Changing a minibinder against a tyrosine-type recombinase/integrase

The target is a tyrosine-type recombinase/integrase from Gammaproteobacteria.

Target sequence: FLSHAQVTELLQTFDTYPNCEHLALIARVCLATGARWGEAQGLAPERVKNGAVTFANTKSRRTRSIPIHPDLERALLDYFKAHGPFPNCIRHFSRVLDSTSIKLPRGQATHVLRHTFASHFVITGGNILTLQKVLGHASVTMTMRYAHLAPDHLQDALRRNPIFDTFSTPT

Starting binder sequence: SEARDLAVLKTMQQLWADGVDIDPQEIIDQLDNGDDDDDDGDSESAKELKRIVKKYPKELKKWKKKNNQ

Predicted starting complex, target first:
């Protein structure tokens, strides 16, 4: 999974390339919600409302709604108004990722951002049952894959991770 | 490492204390079903979880029994 510094490098790298606004938004959705790349890339405007994004699981017919920062909500809605839906762009994302200092095993680009969200959620003392719901896991057994990252002290609620800010404030 | 093993075991204990009916054998069975698409980069994590659950069967059985009320 990515460190905070690696996430910062990745998002800054999108700013160095033309026509990467969609990549930055999709990546921020994954990092903020734990969504898979395909879920974030396939996000429709009607799923972005009331301070949340809603993802549908095509296999289980279940939905999940994840709160997002108002700035990310506004950016998504502004993008969809100006440009329509996101294009299929996983290969473009992989190429930009390859231009960074980040080294990943082959074929990991589709899940790295979701794993980054989940890993940091658990590292900071996040509740595994909450993570199960956020990731859309039908069973907590799937979510137990992250349990080895849990801190030694489970009572440290004061160190809750503010999951990545959806916008760098331009100050 | 023992720190990673302990983190998993404590998480299991907390789930049982919260009333979650999770069975170590069900963990093994579900991981064997190959639902790795969601966490493809974590296939090593799935193998590690399976090893930990298999490594501590008596401890997990005792802890589940203690929290089954």
């Amino acid at each position: 999974f990515l460190s905070h510094a690696q996430v910062t490098e990745l998002l800054q790298t999108f700013d160095t390339y033309p026509n990467c606004e969609h990549l930055a938004l999709i990546a921020r959705v994954c990092l903020a919600t734990g969504a898979r790349w395909g879920e974030a890339q396939g996000l429709a405007p009607e799923r972005v409302k009331n301070g949340a994004v809603t993802f549908a699981n095509t296999k289980s017919r279940r939905t999940r709604s994840i709160p997002i920062h108002p700035d990310l909500e506004r950016a998504l809605l502004d993008y969809f108004k100006a440009h329509g839906p996101f294009p299929n762009c996983i290969r473009h994302f992989s190429r930009v990722l390859d231009s960074t200092s980040i080294k990943l095993p082959r074929g990991q680009a589709t899940h790295v951002l979701r794993h980054t969200f989940a890993s940091h959620f658990v590292i900071t003392g996040g509740n595994i049952l909450t993570l199960q719901k956020v990731l859309g896991h039908a069973s907590v057994t799937m979510t137990m894959r992250y349990a080895h990252l849990a801190p030694d002290h489970l009572q440290d609620a004061l160190r809750r991770n503010p999951i990545f800010d959806t916008f760098s404030t331009p100050t | 490492s023992e720190a990673r093993d302990l983190a998993v075991l404590k998480t299991m204990q907390q789930l049982w204390a919260d009333g979650v009916d999770i069975d170590p054998q069900e963990i093994i069975d579900q991981l064997d079903n190959g639902d790795d698409d969601d966490d493809d980069g974590d296939s090593e994590s799935a193998k590690e979880l399976k090893r930990i659950v298999k490594k501590y069967p008596k401890e997990l059985k005792k802890w589940k029994k203690k929290n089954n009320q």

Every structure and every effect on binding described here comes from computation, not from an experiment.

Does changing the binder's lysine 10 to glycine and valine 53 to leucine strengthen binding?

Prediction: Yes, and this mutant becomes the template, the best design so far, on which further changes are made. Neither new residue keeps a contact with the target, so the benefit may be indirect. The binder shifts, bringing its Leu15 against target Met144 and its Asp18 against target Leu129.

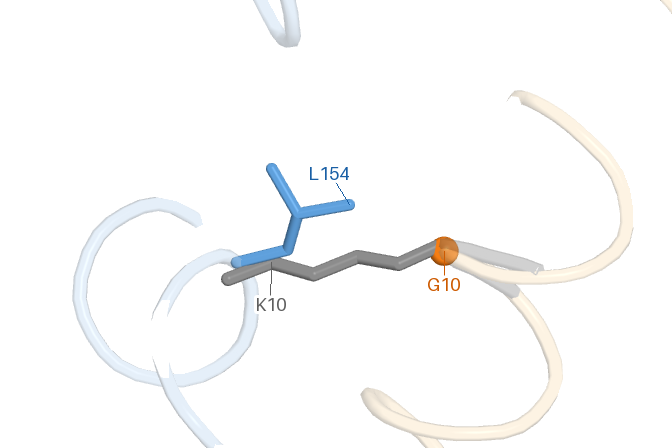
Lysine 10 to glycine near target Leu154, with the old binder laid onto the new pose, the old side chain gray, the new residue orange and the target blue. Here and below, any dashes link polar atoms that lie close in one sampled model; the text counts only contacts that most of the models share.

Is isoleucine 27 to methionine, with leucine 49 to isoleucine, an improvement or a regression?

Prediction: A regression, so the template stays. Met27 reaches target Met144 as well as Thr141, and Ile49 still meets Met144, but binder Leu15 loses that contact. This pair alone cannot show which change is responsible.

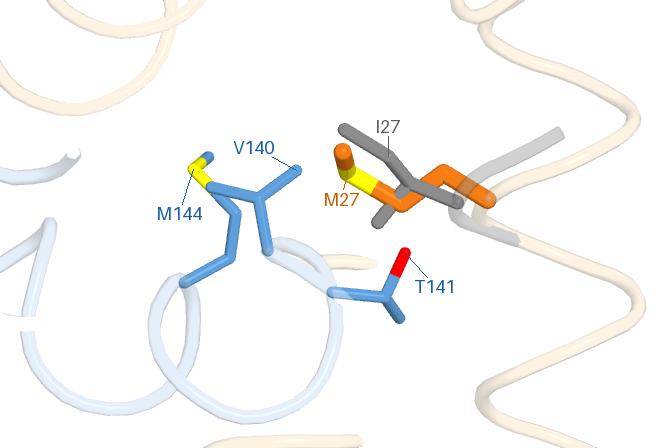
Isoleucine 27 to methionine, with target Val140, Thr141 and Met144.

A colleague expects isoleucine 27 to glutamine to weaken binding. Does it?

Prediction: Yes, greatly. Gln27 adds a hydrogen bond to target Thr141, but binder Leu15 and Asp18 come away from target Met144 and Leu129. A polar amide probably suits this largely nonpolar patch less well than a hydrophobic side chain.

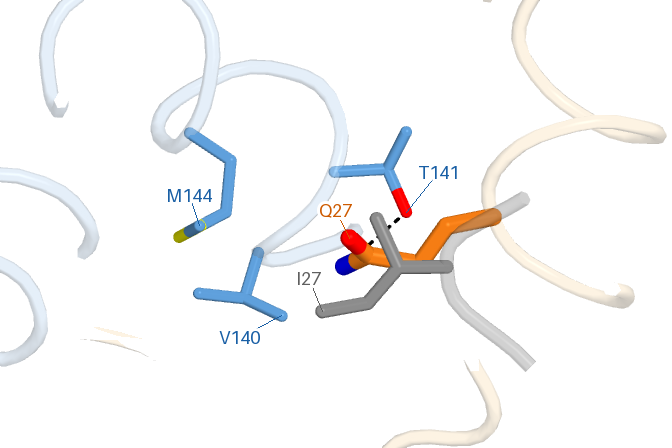
Isoleucine 27 to glutamine, with target Val140, Thr141 and Met144.

What would you expect from threonine 11 to glutamate, glutamine 30 to threonine, serine 45 to glutamate and tryptophan 63 to aspartate?

Prediction: Probably much weaker binding, and the mutant cannot be placed reliably on the target. In the template, Thr11 nestles against target Ile128, Met144 and Ala147, while Gln30 hydrogen-bonds to target Ser139 and Thr141. Burying a charge at position 11 could be costly, though any of the changes may contribute.

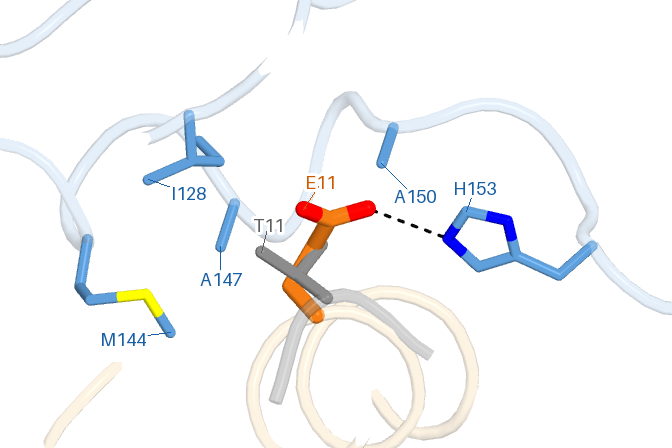
Threonine 11 to glutamate, with target Ile128, Met144 and Ala147.

How does the glutamine 13 to isoleucine mutant bind compared with the template?

Prediction: About equally well, and the change is not kept. Gln13 grazes target Phe164 and Ile13 grazes target Leu158 and Asn161, which suggests that this first-helix position is peripheral.

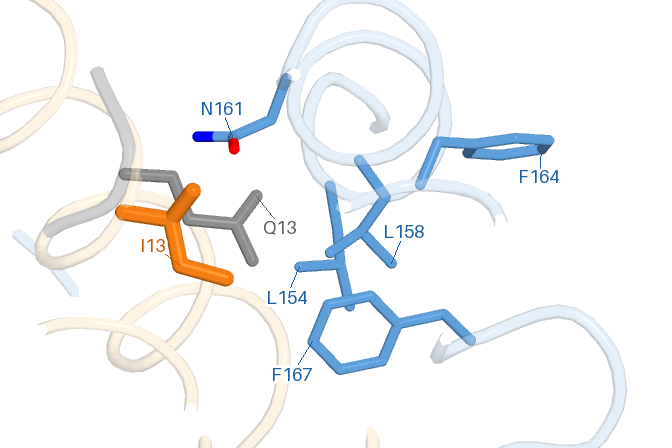
Glutamine 13 to isoleucine, with target Leu158, Asn161 and Phe164.

Do aspartate 18 to asparagine, isoleucine 27 to methionine, glycine 41 to tyrosine and tryptophan 63 to tyrosine together improve, impair or maintain binding?

Prediction: They likely improve it, and all four enter the template. Met27 extends from target Thr141 to Met144, plausibly adding hydrophobic packing. Asn18 stays on target Leu129 without the old hydrogen bond to target Asn127, Tyr41 only skims target Arg145, and position 63 leaves target Phe167. No single change can take the credit.

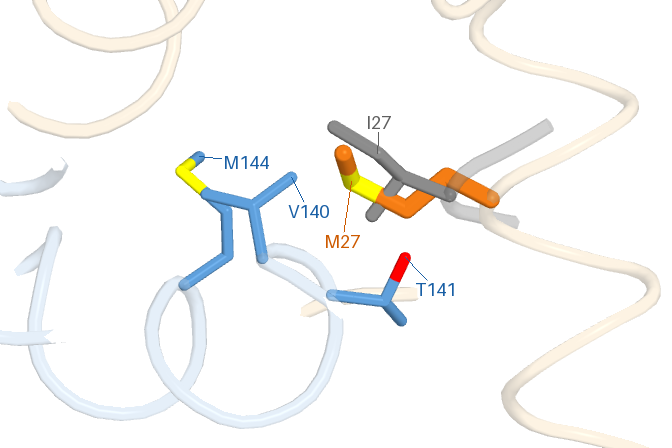
Isoleucine 27 to methionine beside target Val140, Thr141 and Met144.

Do aspartate 42 to alanine and serine 45 to alanine make a stronger binder than the template?

Prediction: No, a far weaker one. Both sit in the third helix near target Arg145, which Ala45 meets more closely than serine does. The binder shifts, its Asp40 loses a salt bridge to target Arg114, and its Leu15 leaves target Met144.

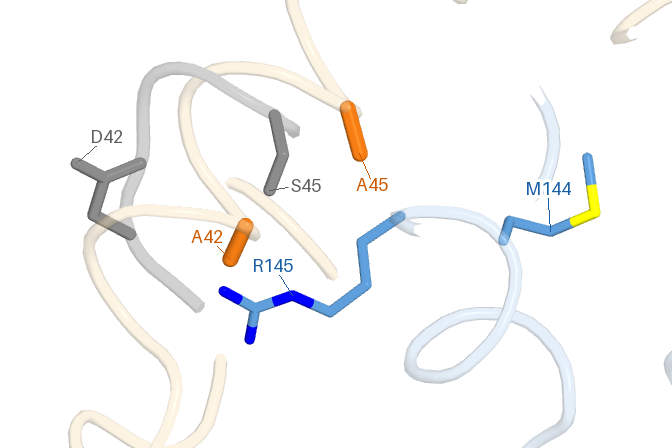
Serine 45 to alanine and aspartate 42 to alanine, with target Met144 and Arg145.

Is it an improvement or a regression to change valine 8 to phenylalanine, glycine 10 to asparagine, glutamine 13 to glycine and alanine 17 to aspartate?

Prediction: A regression. Val8 fits against target Ala147 and His148, whereas Phe8 lies on target Met144 in a shifted pose. The ring may be too bulky for valine's place. The other new residues make no lasting contact, but could affect the first helix's stability.

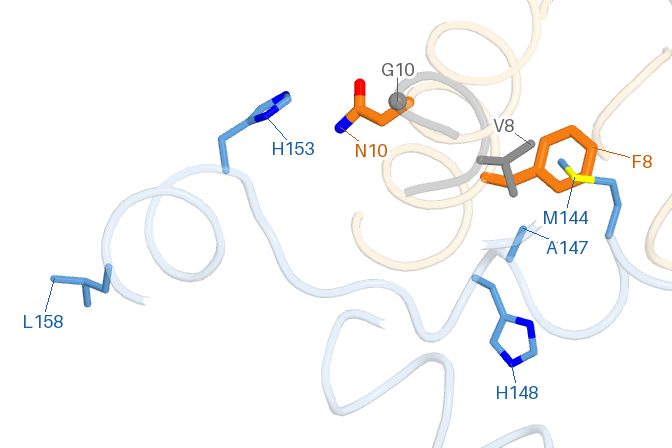
Valine 8 to phenylalanine and glycine 10 to asparagine, with target Met144, Ala147, His148 and Leu158.

Is it true that arginine 4 to glycine, leucine 6 to lysine, leucine 31 to proline and aspartate 40 to glutamate together weaken binding?

Prediction: Yes. Position 4 largely lets go of target His148, position 6 leaves target Gln155 and Arg159, and position 31 leaves target Thr141. Glu40 keeps none of aspartate's links to target Arg114, His115 and His137. Glycine and proline may also loosen their helices, so the cause cannot be narrowed down.

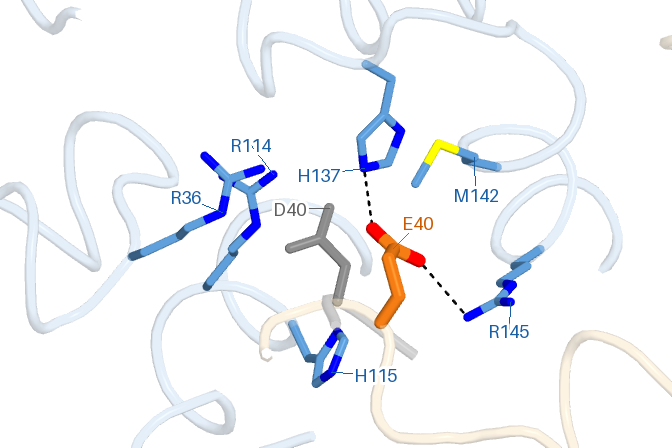
Aspartate 40 to glutamate, with target Arg114, His115 and His137.

What, if anything, do arginine 4 to leucine, methionine 12 to isoleucine, asparagine 18 to tyrosine and leucine 49 to valine do to binding?

Prediction: They probably weaken it sharply. Leu4 only brushes target His148, while Tyr18 stays on target Leu129. Ile12 and Val49 still meet target Met144, but binder Leu15 no longer does. Side chains that branch near the backbone may fit less well around that methionine.

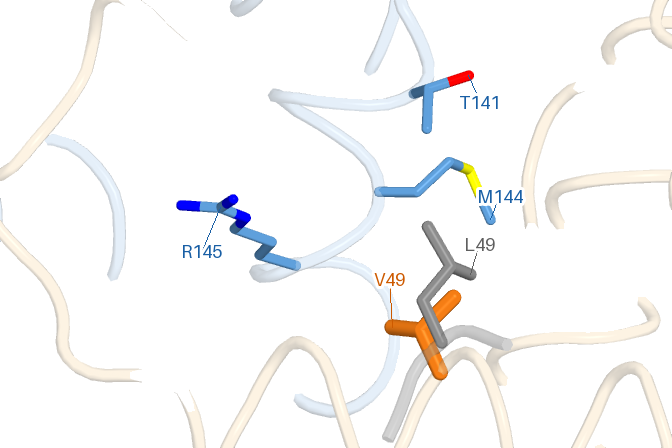
Leucine 49 to valine, with target Thr141, Met144 and Arg145.

How does the mutant with only aspartate 42 to alanine compare with the template?

Prediction: It binds more tightly and becomes the template. Ala42 itself hardly reaches the target, but the pose shifts. Binder Asp40 gives up target Arg114 and His137, while binder Leu31 and Asp35 engage target Arg145, the latter by a salt bridge, and binder Asp36 meets target Lys59. The earlier double alanine mutant differs only at position 45, so losing Ser45 appears costly, at least alongside Ala42.

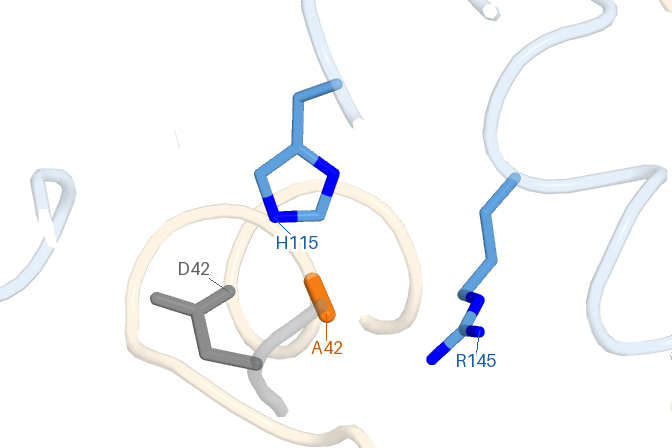
Aspartate 42 to alanine, with target His115 and Arg145.

Do asparagine 18 to aspartate and aspartate 40 to glutamate improve, impair or maintain binding?

Prediction: They likely maintain it, and the template stays. Either residue at 18 rests on target Leu129, and position 40 trades target Gly107 for neighboring Gln108. Both sites seem to tolerate these modest changes in this pose.

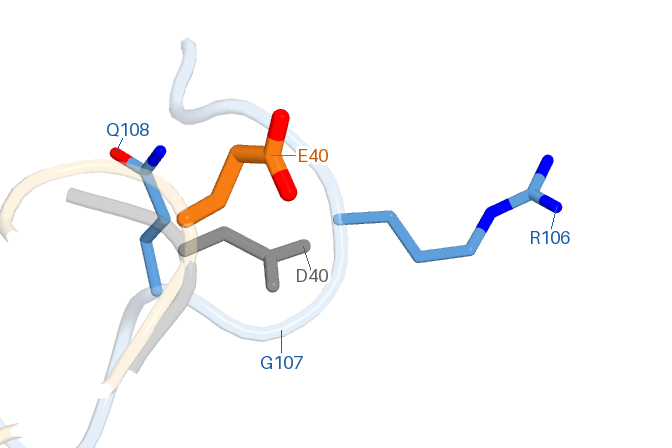
Aspartate 40 to glutamate, with target Arg106, Gly107 and Gln108.

Is binding stronger with leucine 9 to isoleucine, aspartate 36 to asparagine, aspartate 39 to glutamate and leucine 49 to alanine?

Prediction: No, much weaker. In the binder's acidic loop, neutral Asn36 loses the salt bridge to target Lys59, and Glu39 holds target His111 but releases His115. Small Ala49 gives up most of leucine's packing against target Met144 and Arg145. These losses apparently outweigh Ile9's new contacts with target Phe164 and Phe167.

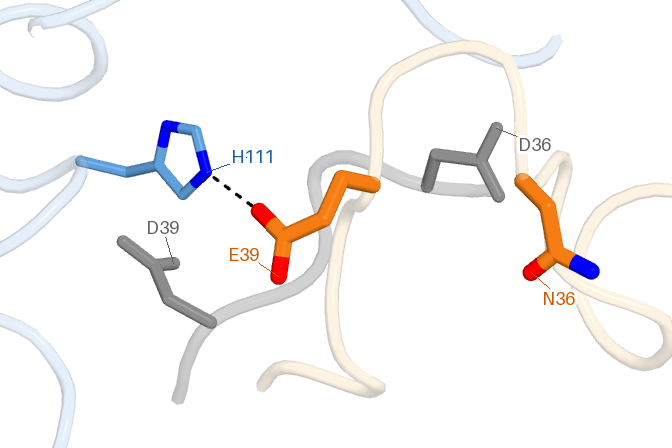
Aspartate 39 to glutamate and aspartate 36 to asparagine, with target His111 and the old binder laid onto the new pose.

Is tyrosine 41 to histidine, with glutamate 59 to tryptophan, an improvement or a regression?

Prediction: A large regression. In the current template, Tyr41 lies against target Phe1, Gln108 and His115 and hydrogen-bonds to target Ser119, whereas His41 keeps only His115. Binder position 59 has no stable contact either way, so losing the larger ring and its hydroxyl is the likelier cause, though it is not tested alone.

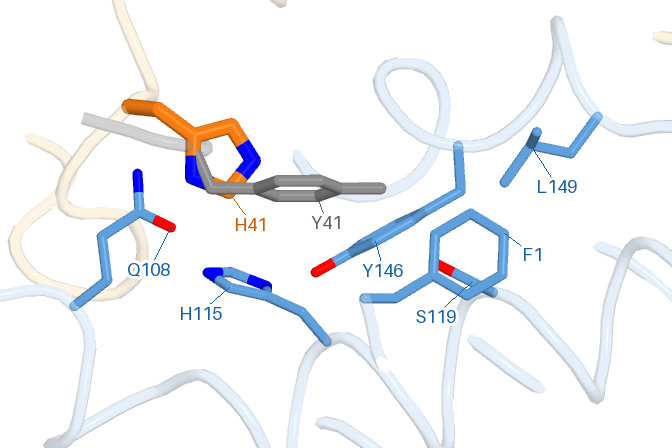
Tyrosine 41 to histidine, with target Phe1, Gln108, His115 and Ser119.

A colleague thinks leucine 49 to isoleucine alone gives poorer binding. Do you agree?

Prediction: Yes, binding is weaker. Both isomers touch target Met144 and Arg145, so their partners do not explain the difference. Altered branching may disturb the fit, and binder Asp36 does lose its salt bridge to target Lys59. This change may also account for the earlier setback when paired with Met27.

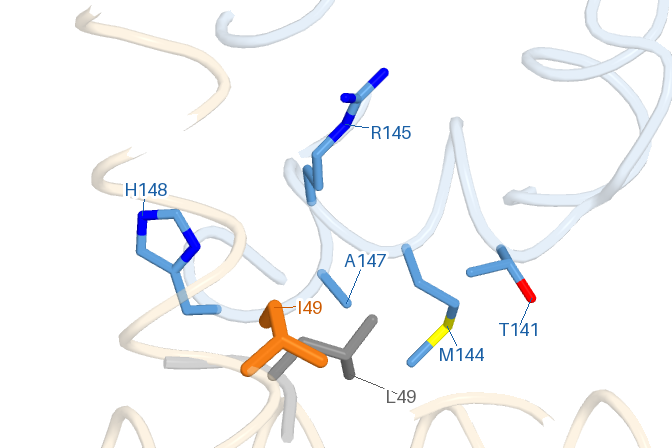
Leucine 49 to isoleucine, with target Met144 and Arg145.

What would you expect glutamate 2 to glutamine to do to binding?

Prediction: Probably nothing, and the change is not kept. Neither residue holds a contact with the target, so the charge at this end of the first helix seems unimportant.

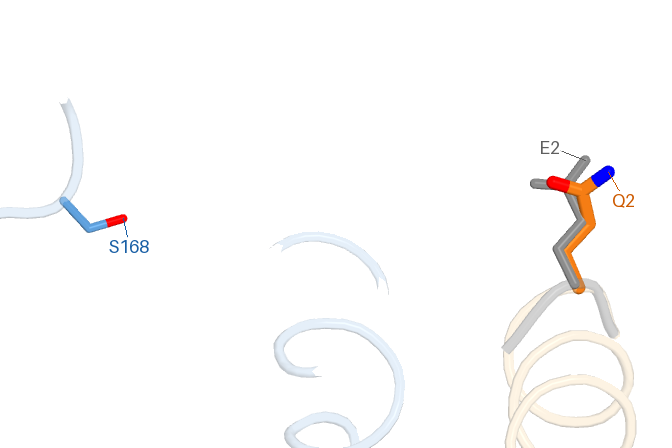
Glutamate 2 to glutamine, with target Ser168.

The best design overall carries Gly10, Asn18, Met27, Tyr41, Ala42, Leu53 and Tyr63. It is predicted to bind far better than the start, with a confidently modelled interface.

Final binder sequence: SEARDLAVLGTMQQLWANGVDIDPQEMIDQLDNGDDDDDDYASESAKELKRILKKYPKELKKYKKKNNQ

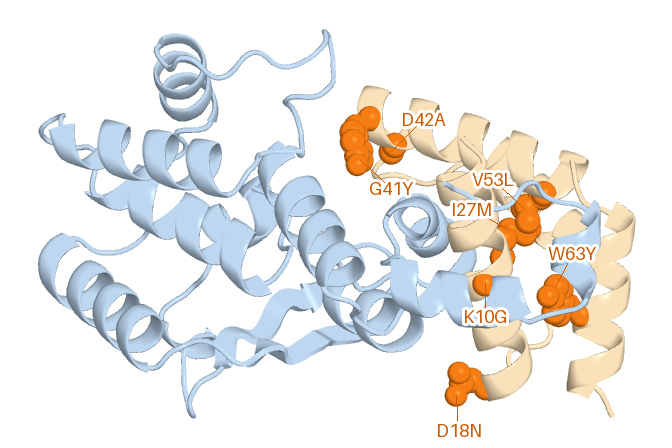
The whole final complex, with the target pale blue, the binder pale orange and side chains that differ from the start as orange spheres.

The predictions favor a binder that surrounds target Met144 with uncharged, mostly hydrophobic side chains: Thr11, Met12, Leu15, Met27 and Leu49. Single changes support leucine over isoleucine at 49 and a nonpolar residue over glutamine at 27. Nearby, binder Arg4 and Val8 cover target His148, and binder Gln30 hydrogen-bonds to target Ser139 and Thr141.

They also favor aspartates at binder positions 35 to 39, facing target Arg36, Lys59, His111, Arg114 and Arg145, followed by tyrosine at 41 to reach target Ser119, alanine at 42 and serine at 45. Binder positions 2 and 13 look more forgiving. The predictions argue against alanine at 45 and, less directly because other changes come with them, against a charge at 11, a bulky ring at 8, histidine at 41 and smaller side chains at 49.